# Designing a minibinder against a Strongyloidea metal-dependent protein hydrolase

Target, a metal-dependent protein hydrolase from Strongyloidea (possibly one domain of it): MAGLIGTHNGKFHCDEVFACFMLKRLNQFRDYNVLRTRDPTALGKCDVVVDVGGVYDHAHKRYDHHQKEFAETMQTLGVLDFNTKLSSAGLVYAHYGRQLIAEILGLCHDDKMVGIFYRKLYETFVEGIDAIDNGIPQYDGTPR

Starting minibinder: DDLDESEEEKFEKLLAIIRDEMLSMLLGGKALKKKAKFYDKKFDKAKKKFKKKRDEDDALSEFIKDFFKIFEDAAKKLQ

Predicted complex (target, then binder):
Amino acid sequence: MAGLIGTHNGKFHCDEVFACFMLKRLNQFRDYNVLRTRDPTALGKCDVVVDVGGVYDHAHKRYDHHQKEFAETMQTLGVLDFNTKLSSAGLVYAHYGRQLIAEILGLCHDDKMVGIFYRKLYETFVEGIDAIDNGIPQYDGTPR
Amino acid sequence: DDLDESEEEKFEKLLAIIRDEMLSMLLGGKALKKKAKFYDKKFDKAKKKFKKKRDEDDALSEFIKDFFKIFEDAAKKLQ
Repeated sequence: MAGLIGTHNGKFHCDEVFACFMLKRLNQFRDYNVLRTRDPTALGKCDVVVDVGGVYDHAHKRYDHHQKEFAETMQTLGVLDFNTKLSSAGLVYAHYGRQLIAEILGLCHDDKMVGIFYRKLYETFVEGIDAIDNGIPQYDGTPR
Repeated sequence: DDLDESEEEKFEKLLAIIRDEMLSMLLGGKALKKKAKFYDKKFDKAKKKFKKKRDEDDALSEFIKDFFKIFEDAAKKLQ
């Protein structure tokens, strides 16, 4: 039976579209089907969940960023020195971006160009997705 | 370390592959093949606008909005 990638059933978001693309492009997930739902029981059956469910937990492949306490960045995850708060696309990219680049370009996982492109693609593309999701709701200024 | 010209070309190829495969996921590969030049022009326009504005604070966010607007418009035409 093919695996399942769960995501929300709302309208088009660049975050969700890119997250699902990245997962479906990886060899281990490419045969997975996308299930669009907000039903917690259905989501509990999914092998991977993005952009819904209120949980970030890489061990169980849950990649939501909407929960109130969520504050992870590439820097807090220790993978790149960028401080933009991660979207679901940013979370998937943090964990799978090197593999994605290697599989797209046909490179060994330890090729030096994989790491160089991993940083450059975040800086020039993925960080923009993260910024769109985070720049609007949180911008109020100073202290908390 | 700056990328040499060959490495920059390979990075640009990576971006183009991501763009095209994401469009194919939304539209289907046959529909994309028929309109490849149309979408290439749209993405080139967004990239040129971004390059002109790279020093502005929100240049990347504007580029991403422009980039995904192309996908949103493509998805609306799908029945």

Every structure and binding outcome here is a prediction, with no experiment behind it.

## Where helices 1 and 3 meet the target

Problem: Is a mutant with K10L and F11S in binder helix 1, and I64Q and F68V in helix 3, worth pursuing for binding?

Solution: No, it is predicted to bind far worse than the starting design, our baseline, and has no reliable pose. Binder K10 and F11 normally cover target F117, while I64 and F68 share target F125 and I129. Stripping nonpolar surface from both patches probably costs too much.

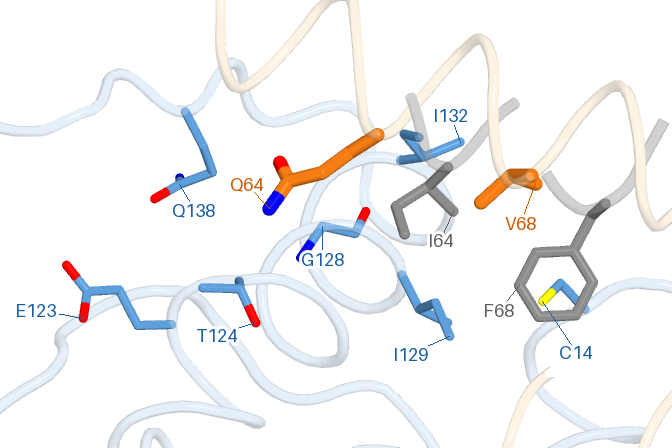
I64Q and F68V near target C14, I129 and I132, with old side chains gray, new ones orange and target residues blue. In every panel, a dashed line is a polar contact in that particular model; a bond that most other predictions lack is treated as absent in the text.

Problem: Evaluate M22L with S61W: better binder, worse binder, or equivalent?

Solution: Better, by prediction, so this mutant becomes the baseline. Binder S61 only grazes target I132, whereas W61 spreads over target E127, G128, A131, I132, P137 and Q138 and hydrogen-bonds to the target's I136 backbone. Binder L22 keeps target F21 but gives up V17 and F18. The broad indole ring is the likelier contributor, though the edits are not separated.

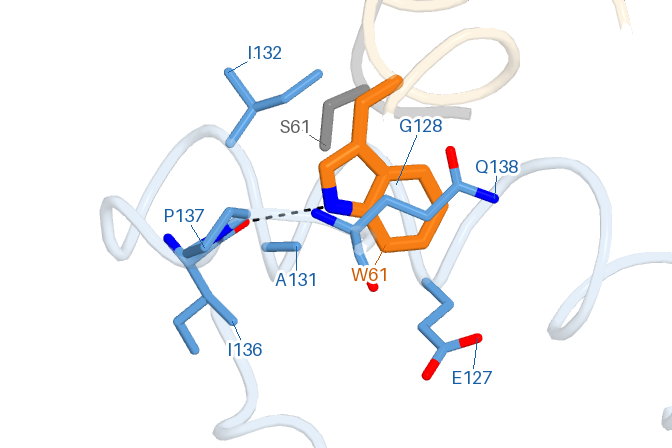
S61W beside target G128, I132, I136 and Q138.

Problem: Compare the R19L, L22F, M25F mutant with the baseline: which binds more tightly?

Solution: The mutant is predicted to, and becomes the baseline. The pose shifts, and binder L19 reaches target F125, where arginine has no steady contact. Binder positions 22 and 25 each start with only target F21. Now F22 adds target C14, V17, F18 and F125, and F25 adds target V17, C20 and K24. Together, these helix 1 side chains seem to cover a nonpolar surface more fully.

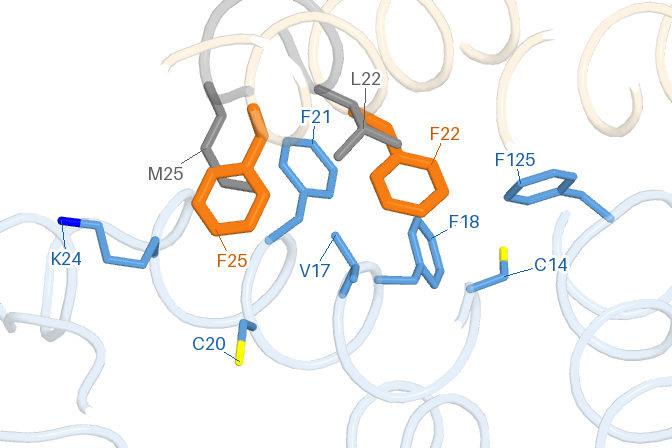
L22F and M25F among target V17, F18, F21 and F125.

## The middle of helix 1 and its neighbors

Problem: Is L14F with I18M and F67R worth pursuing?

Solution: No, its predicted binding is far worse. Binder F14 and M18 touch more target residues than their predecessors, but R67 loses phenylalanine's contact with target F125. The pose shifts, and binder L15 and F22 leave that ring too. Uncovering it may outweigh the gains.

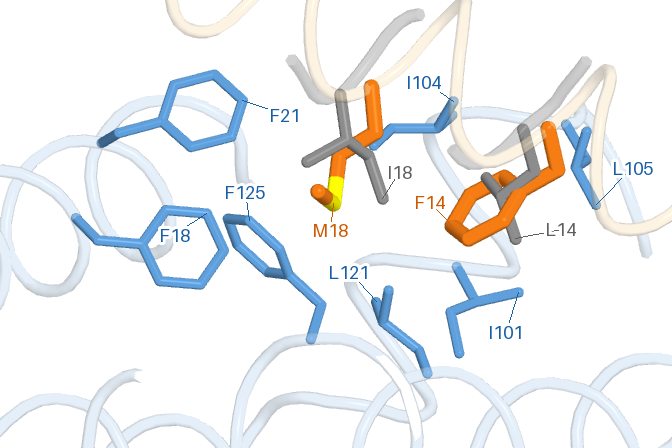
L14F and I18M near target F21, I104, L105 and L121.

Problem: How does F11D with L78I rate: better, worse, or equivalent?

Solution: Far worse in the prediction, with no dependable pose. Binder F11 lies against target F117, K120, L121 and T124, and aspartate would put a short, charged group on that largely nonpolar patch. This seems more disruptive than exchanging leucine for isoleucine beside target F12.

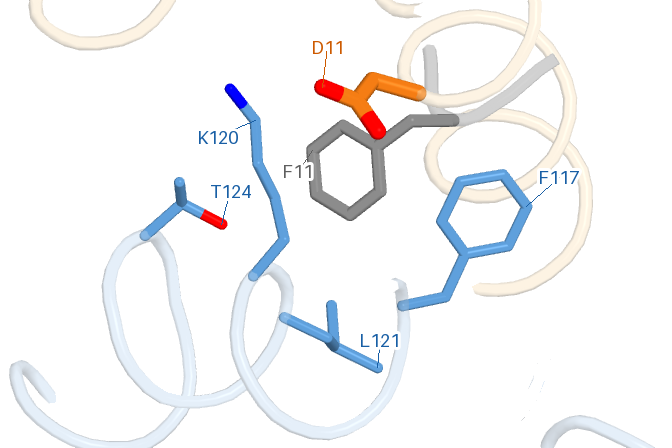
F11D overlaid on the baseline pose, beside target F117, K120, L121 and T124.

Problem: Which binds more tightly, the baseline or a mutant with E21D, F22W, F67M and L78M?

Solution: The baseline is predicted to, by a wide margin. Binder D21 keeps the salt bridge to target R25, W22 keeps phenylalanine's partners, and M78 adds target V17. But binder M67 leaves target F125, and binder F68 and F71 both lose target C14. Helix 3 may be seated less well.

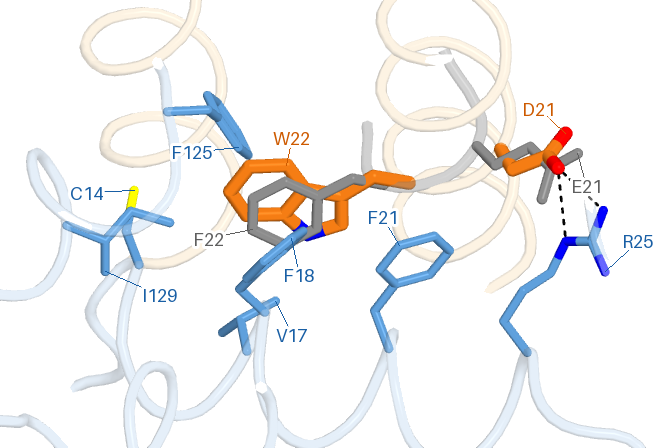
F22W and E21D near target F18, F21, R25 and F125.

Problem: Is I17T with L26H worth taking further?

Solution: No, modelled binding is far worse. Binder I17 rests on target I104, which the smaller, polar threonine hardly reaches. Binder H26 meets target V17 more fully than leucine does. Both edits bring polarity to nonpolar neighbors, although such modest contact changes hardly explain so large a drop.

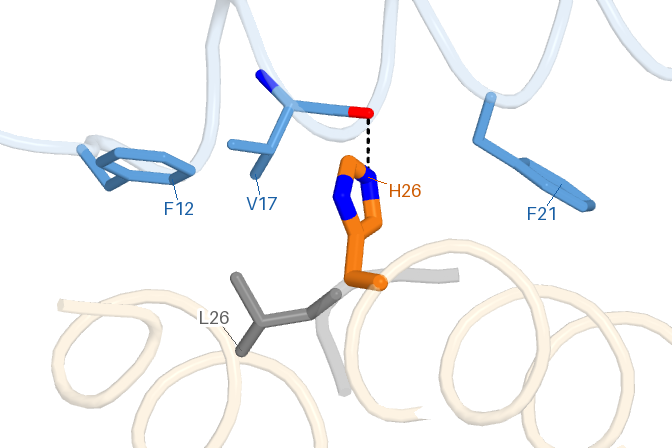
L26H near target F12, V17 and F21.

Problem: Evaluate I18Y, L26F and A75Y together: better, worse, or equivalent?

Solution: A worse binder, by prediction. Binder Y18 adds target F21, M22, L100 and F125, and Y75 settles against target F12, H13 and C14, while F26 only brushes target V17. Meanwhile, binder L15 and F22 lose target F125. The added bulk may displace existing packing.

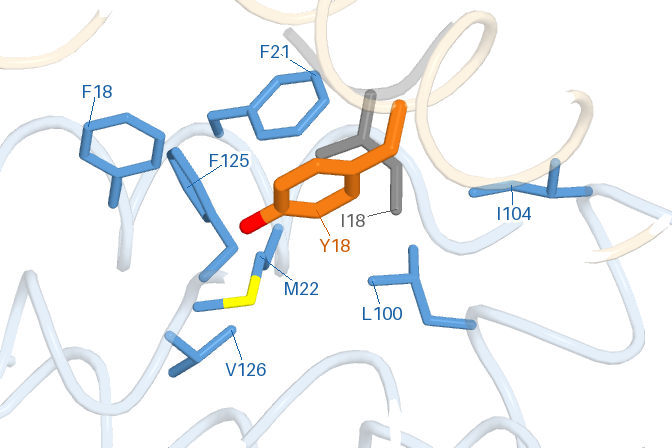
I18Y among target F18, F21, M22, L100 and I104.

Problem: Which holds the target more tightly, the baseline or K10H with E21Q?

Solution: Neither; their predictions look equivalent, and the baseline stays. Binder H10 lies on target F117 as lysine does. Binder Q21 stays on target F21 and replaces the salt bridge to target R25 with a hydrogen bond, so the charge appears dispensable.

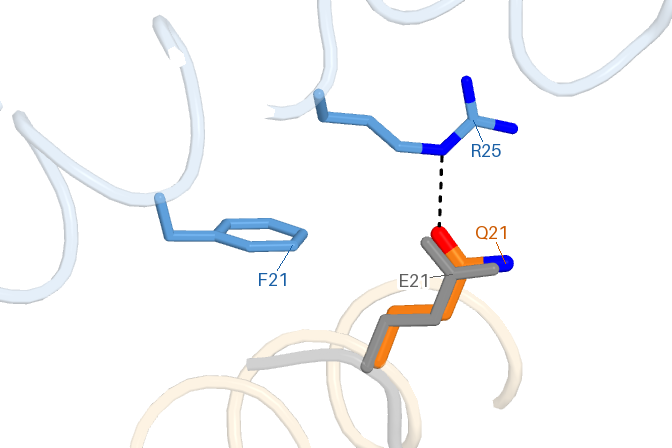
E21Q beside target F21 and R25.

## Around target I104, F117 and F125

Problem: Is a mutant with E8R, L14V, L15D and I18L worth pursuing?

Solution: No, it is predicted to bind far worse, and no convincing pose emerges. Binder R8 would face target K120 with a like charge, and D15 would put a carboxylate by target F125. The edits at binder 14 and 18 also reshape the packing on target I104. Any of these could contribute.

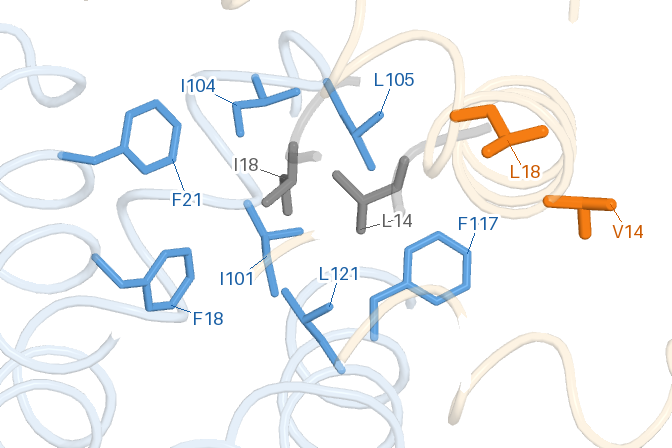
I18L and L14V overlaid on the baseline pose, near target F18, I104, L105 and L121.

Problem: Is E8Y with F22G and L78M better, worse, or equivalent?

Solution: Equivalent by prediction, so the baseline stays. Binder Y8 loses the salt bridge to target K120, G22 gives up nearly all the ring's packing, and M78 keeps target F12. Binder L26 gains target F12 and V17, and I64 gains target F125, perhaps compensating. For all its contacts, F22 is not indispensable here.

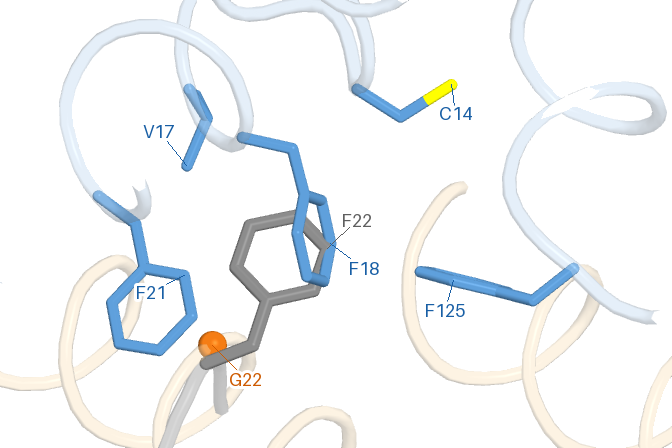
F22G near target V17, F18, F21 and F125.

Problem: Compare E8K, L14R, F25I and I64P with the baseline: which binds more tightly?

Solution: The baseline, by a large predicted margin; the mutant has no trustworthy pose. Arginine at binder 14 would bring charge among target I101, I104 and L105, and proline may distort helix 3. Binder K8 reverses the charge facing target K120, and I25 removes a ring from target F21. No single cause stands out.

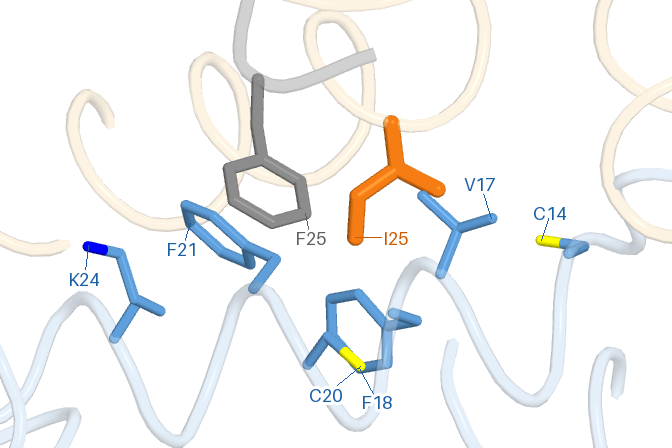
F25I overlaid on the baseline pose, near target V17, C20, F21 and K24.

Problem: Is F11W with L15D, I18N and L60F worth pursuing?

Solution: No, computed binding is far worse, with no reliable pose. Binder L15 normally touches target F125, and I18 touches target F18, I104 and L121. Polar replacements likely suit both sites poorly, which obscures the effect of the larger side chains at binder 11 and 60.

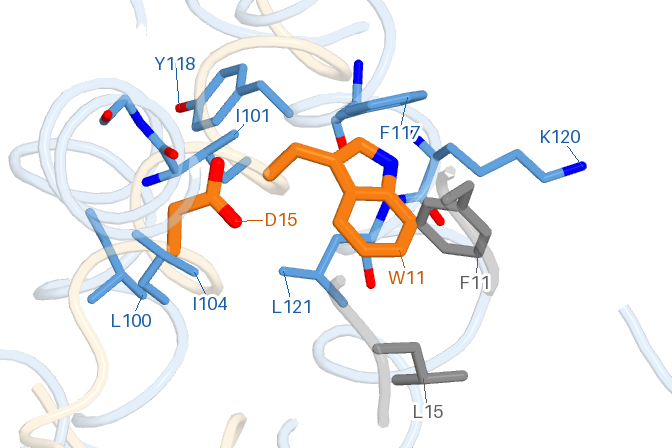
F11W and L15D overlaid on the baseline pose, near target I104, F117, K120 and L121.

Problem: Evaluate K10A, L14K, L60Y and F71Y together: better, worse, or equivalent?

Solution: Far worse in the prediction, and the pose is uncertain. Binder K14 would carry charge into leucine's nonpolar site, a plausible cause. But A10 also shortens the reach toward target F117, Y60 adds bulk by target T124, and Y71 adds a hydroxyl near target C14 and V17.

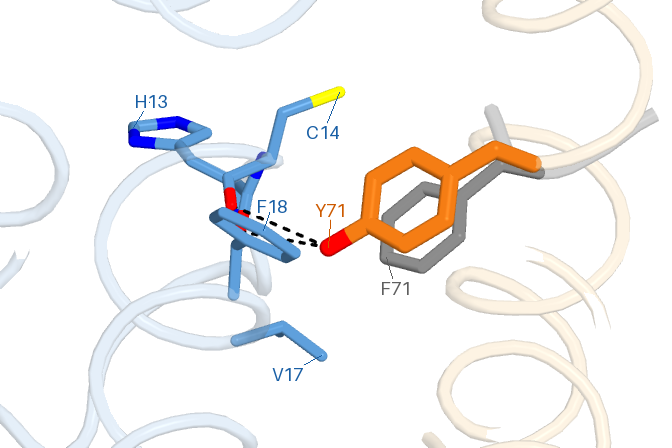
F71Y near target H13, C14, V17 and F18.

Problem: Which binds more tightly, the baseline or F11Q with F68Y?

Solution: The baseline is predicted to, by far. Binder Q11 keeps target F117 and K120 but loses L121 and T124, and binder L3 and E8 both leave target K120. Binder Y68 trades target C14 for G128 and I132, and hydrogen-bonds to the target's F125 backbone. Those gains apparently cannot offset the lost packing.

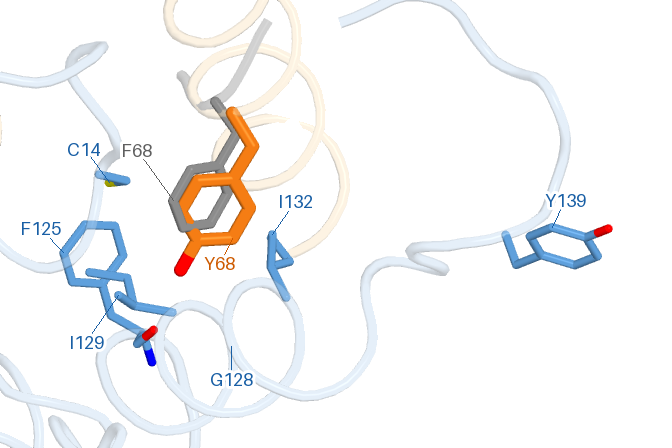
F68Y near target C14, F125, I129 and I132.

Problem: Is L14A with L19F and E21Q worth pursuing?

Solution: No, predicted binding is worse. Binder A14 keeps target L105 and F117 but no longer reaches I101 or I104. Binder F19 stays on target F125, though L15 leaves it, and Q21 again hydrogen-bonds to target R25. Since E21Q appears in an equivalent mutant, suspicion falls on the other edits, especially the shortened side chain at 14.

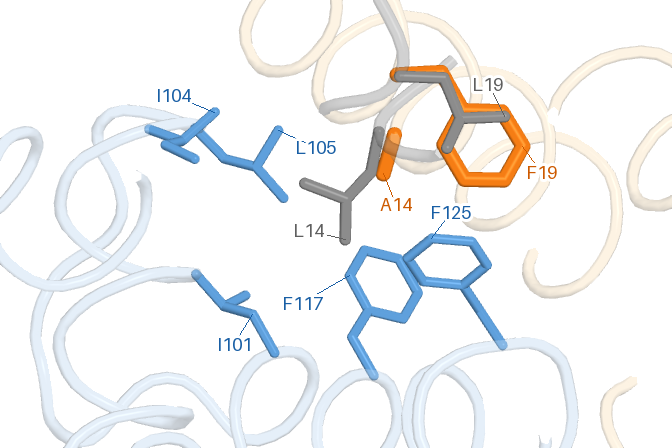
L14A and L19F near target I101, I104, L105 and F125.

## Helix 3 and the loops near target F12

Problem: Is W61P with L78F and Q79N better, worse, or equivalent?

Solution: Equivalent by prediction, so the baseline stays. Binder W61, which in this baseline rests on target Y139 and P143, gives way to a proline with no steady contact. Binder F78 keeps target F12. Where binder Q79 touches only target K11, N79 adds F12 and a hydrogen bond to its backbone. Gains and losses may cancel.

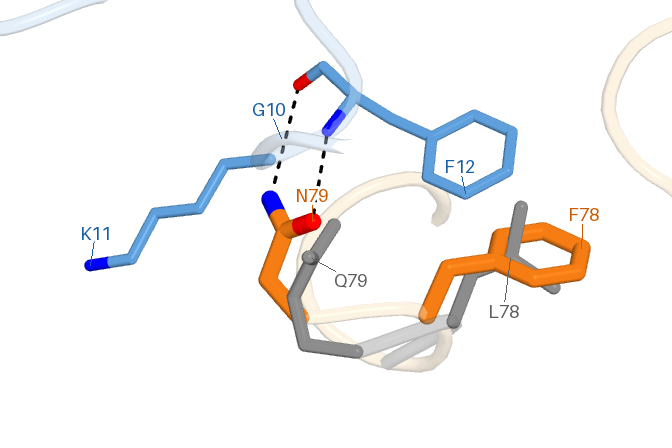
Q79N and L78F beside target G10, K11 and F12.

Problem: Compare the A16I, G29Q, I64V, Q79N mutant with the baseline: which binds more tightly?

Solution: The mutant is predicted to, and its edits are kept. Binder Q29 reaches target F12 from a loop where glycine has no steady contact, and N79 again touches F12 and hydrogen-bonds to its backbone. Binder position 16 stays clear of the target, and V64 loosens the contact with target T124. Fuller coverage of F12 may explain the gain, though no edit is tested alone.

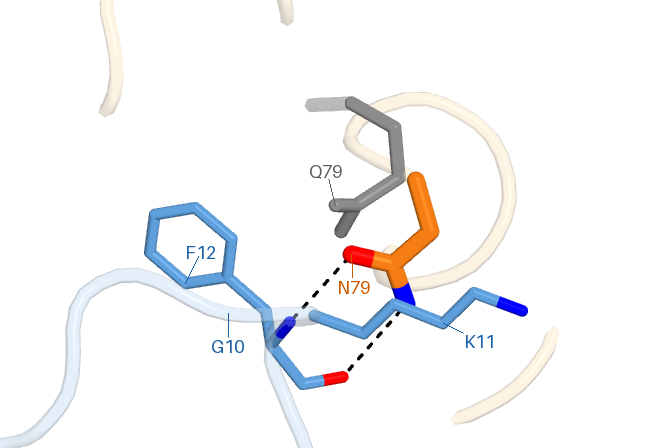
Q79N beside target G10, K11 and F12.

## What the target wants

This mutant is the best overall, with a confidently modelled interface and far better predicted binding than the start. It carries A16I, R19L, M22F, M25F, G29Q, S61W, I64V and Q79N.

Final sequence: DDLDESEEEKFEKLLIIILDEFLSFLLGQKALKKKAKFYDKKFDKAKKKFKKKRDEDDALWEFVKDFFKIFEDAAKKLN

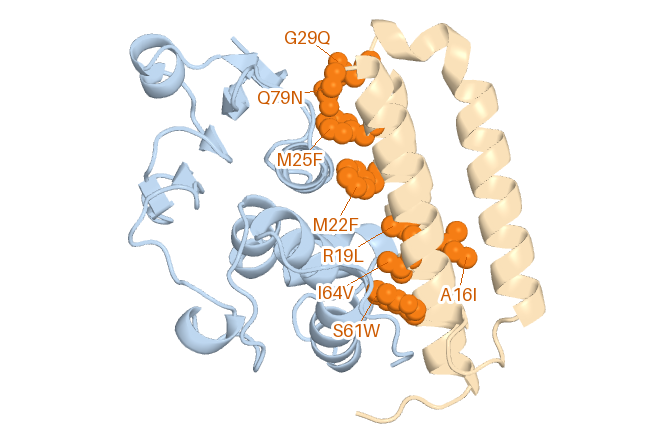
The final complex, with the target pale blue, the binder pale orange and side chains that differ from the start as orange spheres.

The predictions favor a continuous nonpolar face on binder helix 1: phenylalanine at 11 against target F117 and L121, aliphatic side chains at 14, 17 and 18 around target I104, leucine at 19 by target F125, and phenylalanine at 25 by target V17 and F21. On helix 3, they favor phenylalanines at 67, 68 and 71 over target F125, C14 and V17. At target F12, they favor a nonpolar side chain at binder 78, joined by glutamine at 29 and asparagine at 79.

Binder F22, W61 and the salt bridges from E8 and E21 look more negotiable, since each is lost in a mutant with equivalent predicted binding. The predictions disfavor charged or polar groups at binder 11, 14, 15, 17 and 18, shorter side chains at 11 and 14, and added bulk that disturbs the packing on target F125. Because every mutant combines edits, these preferences remain inferences.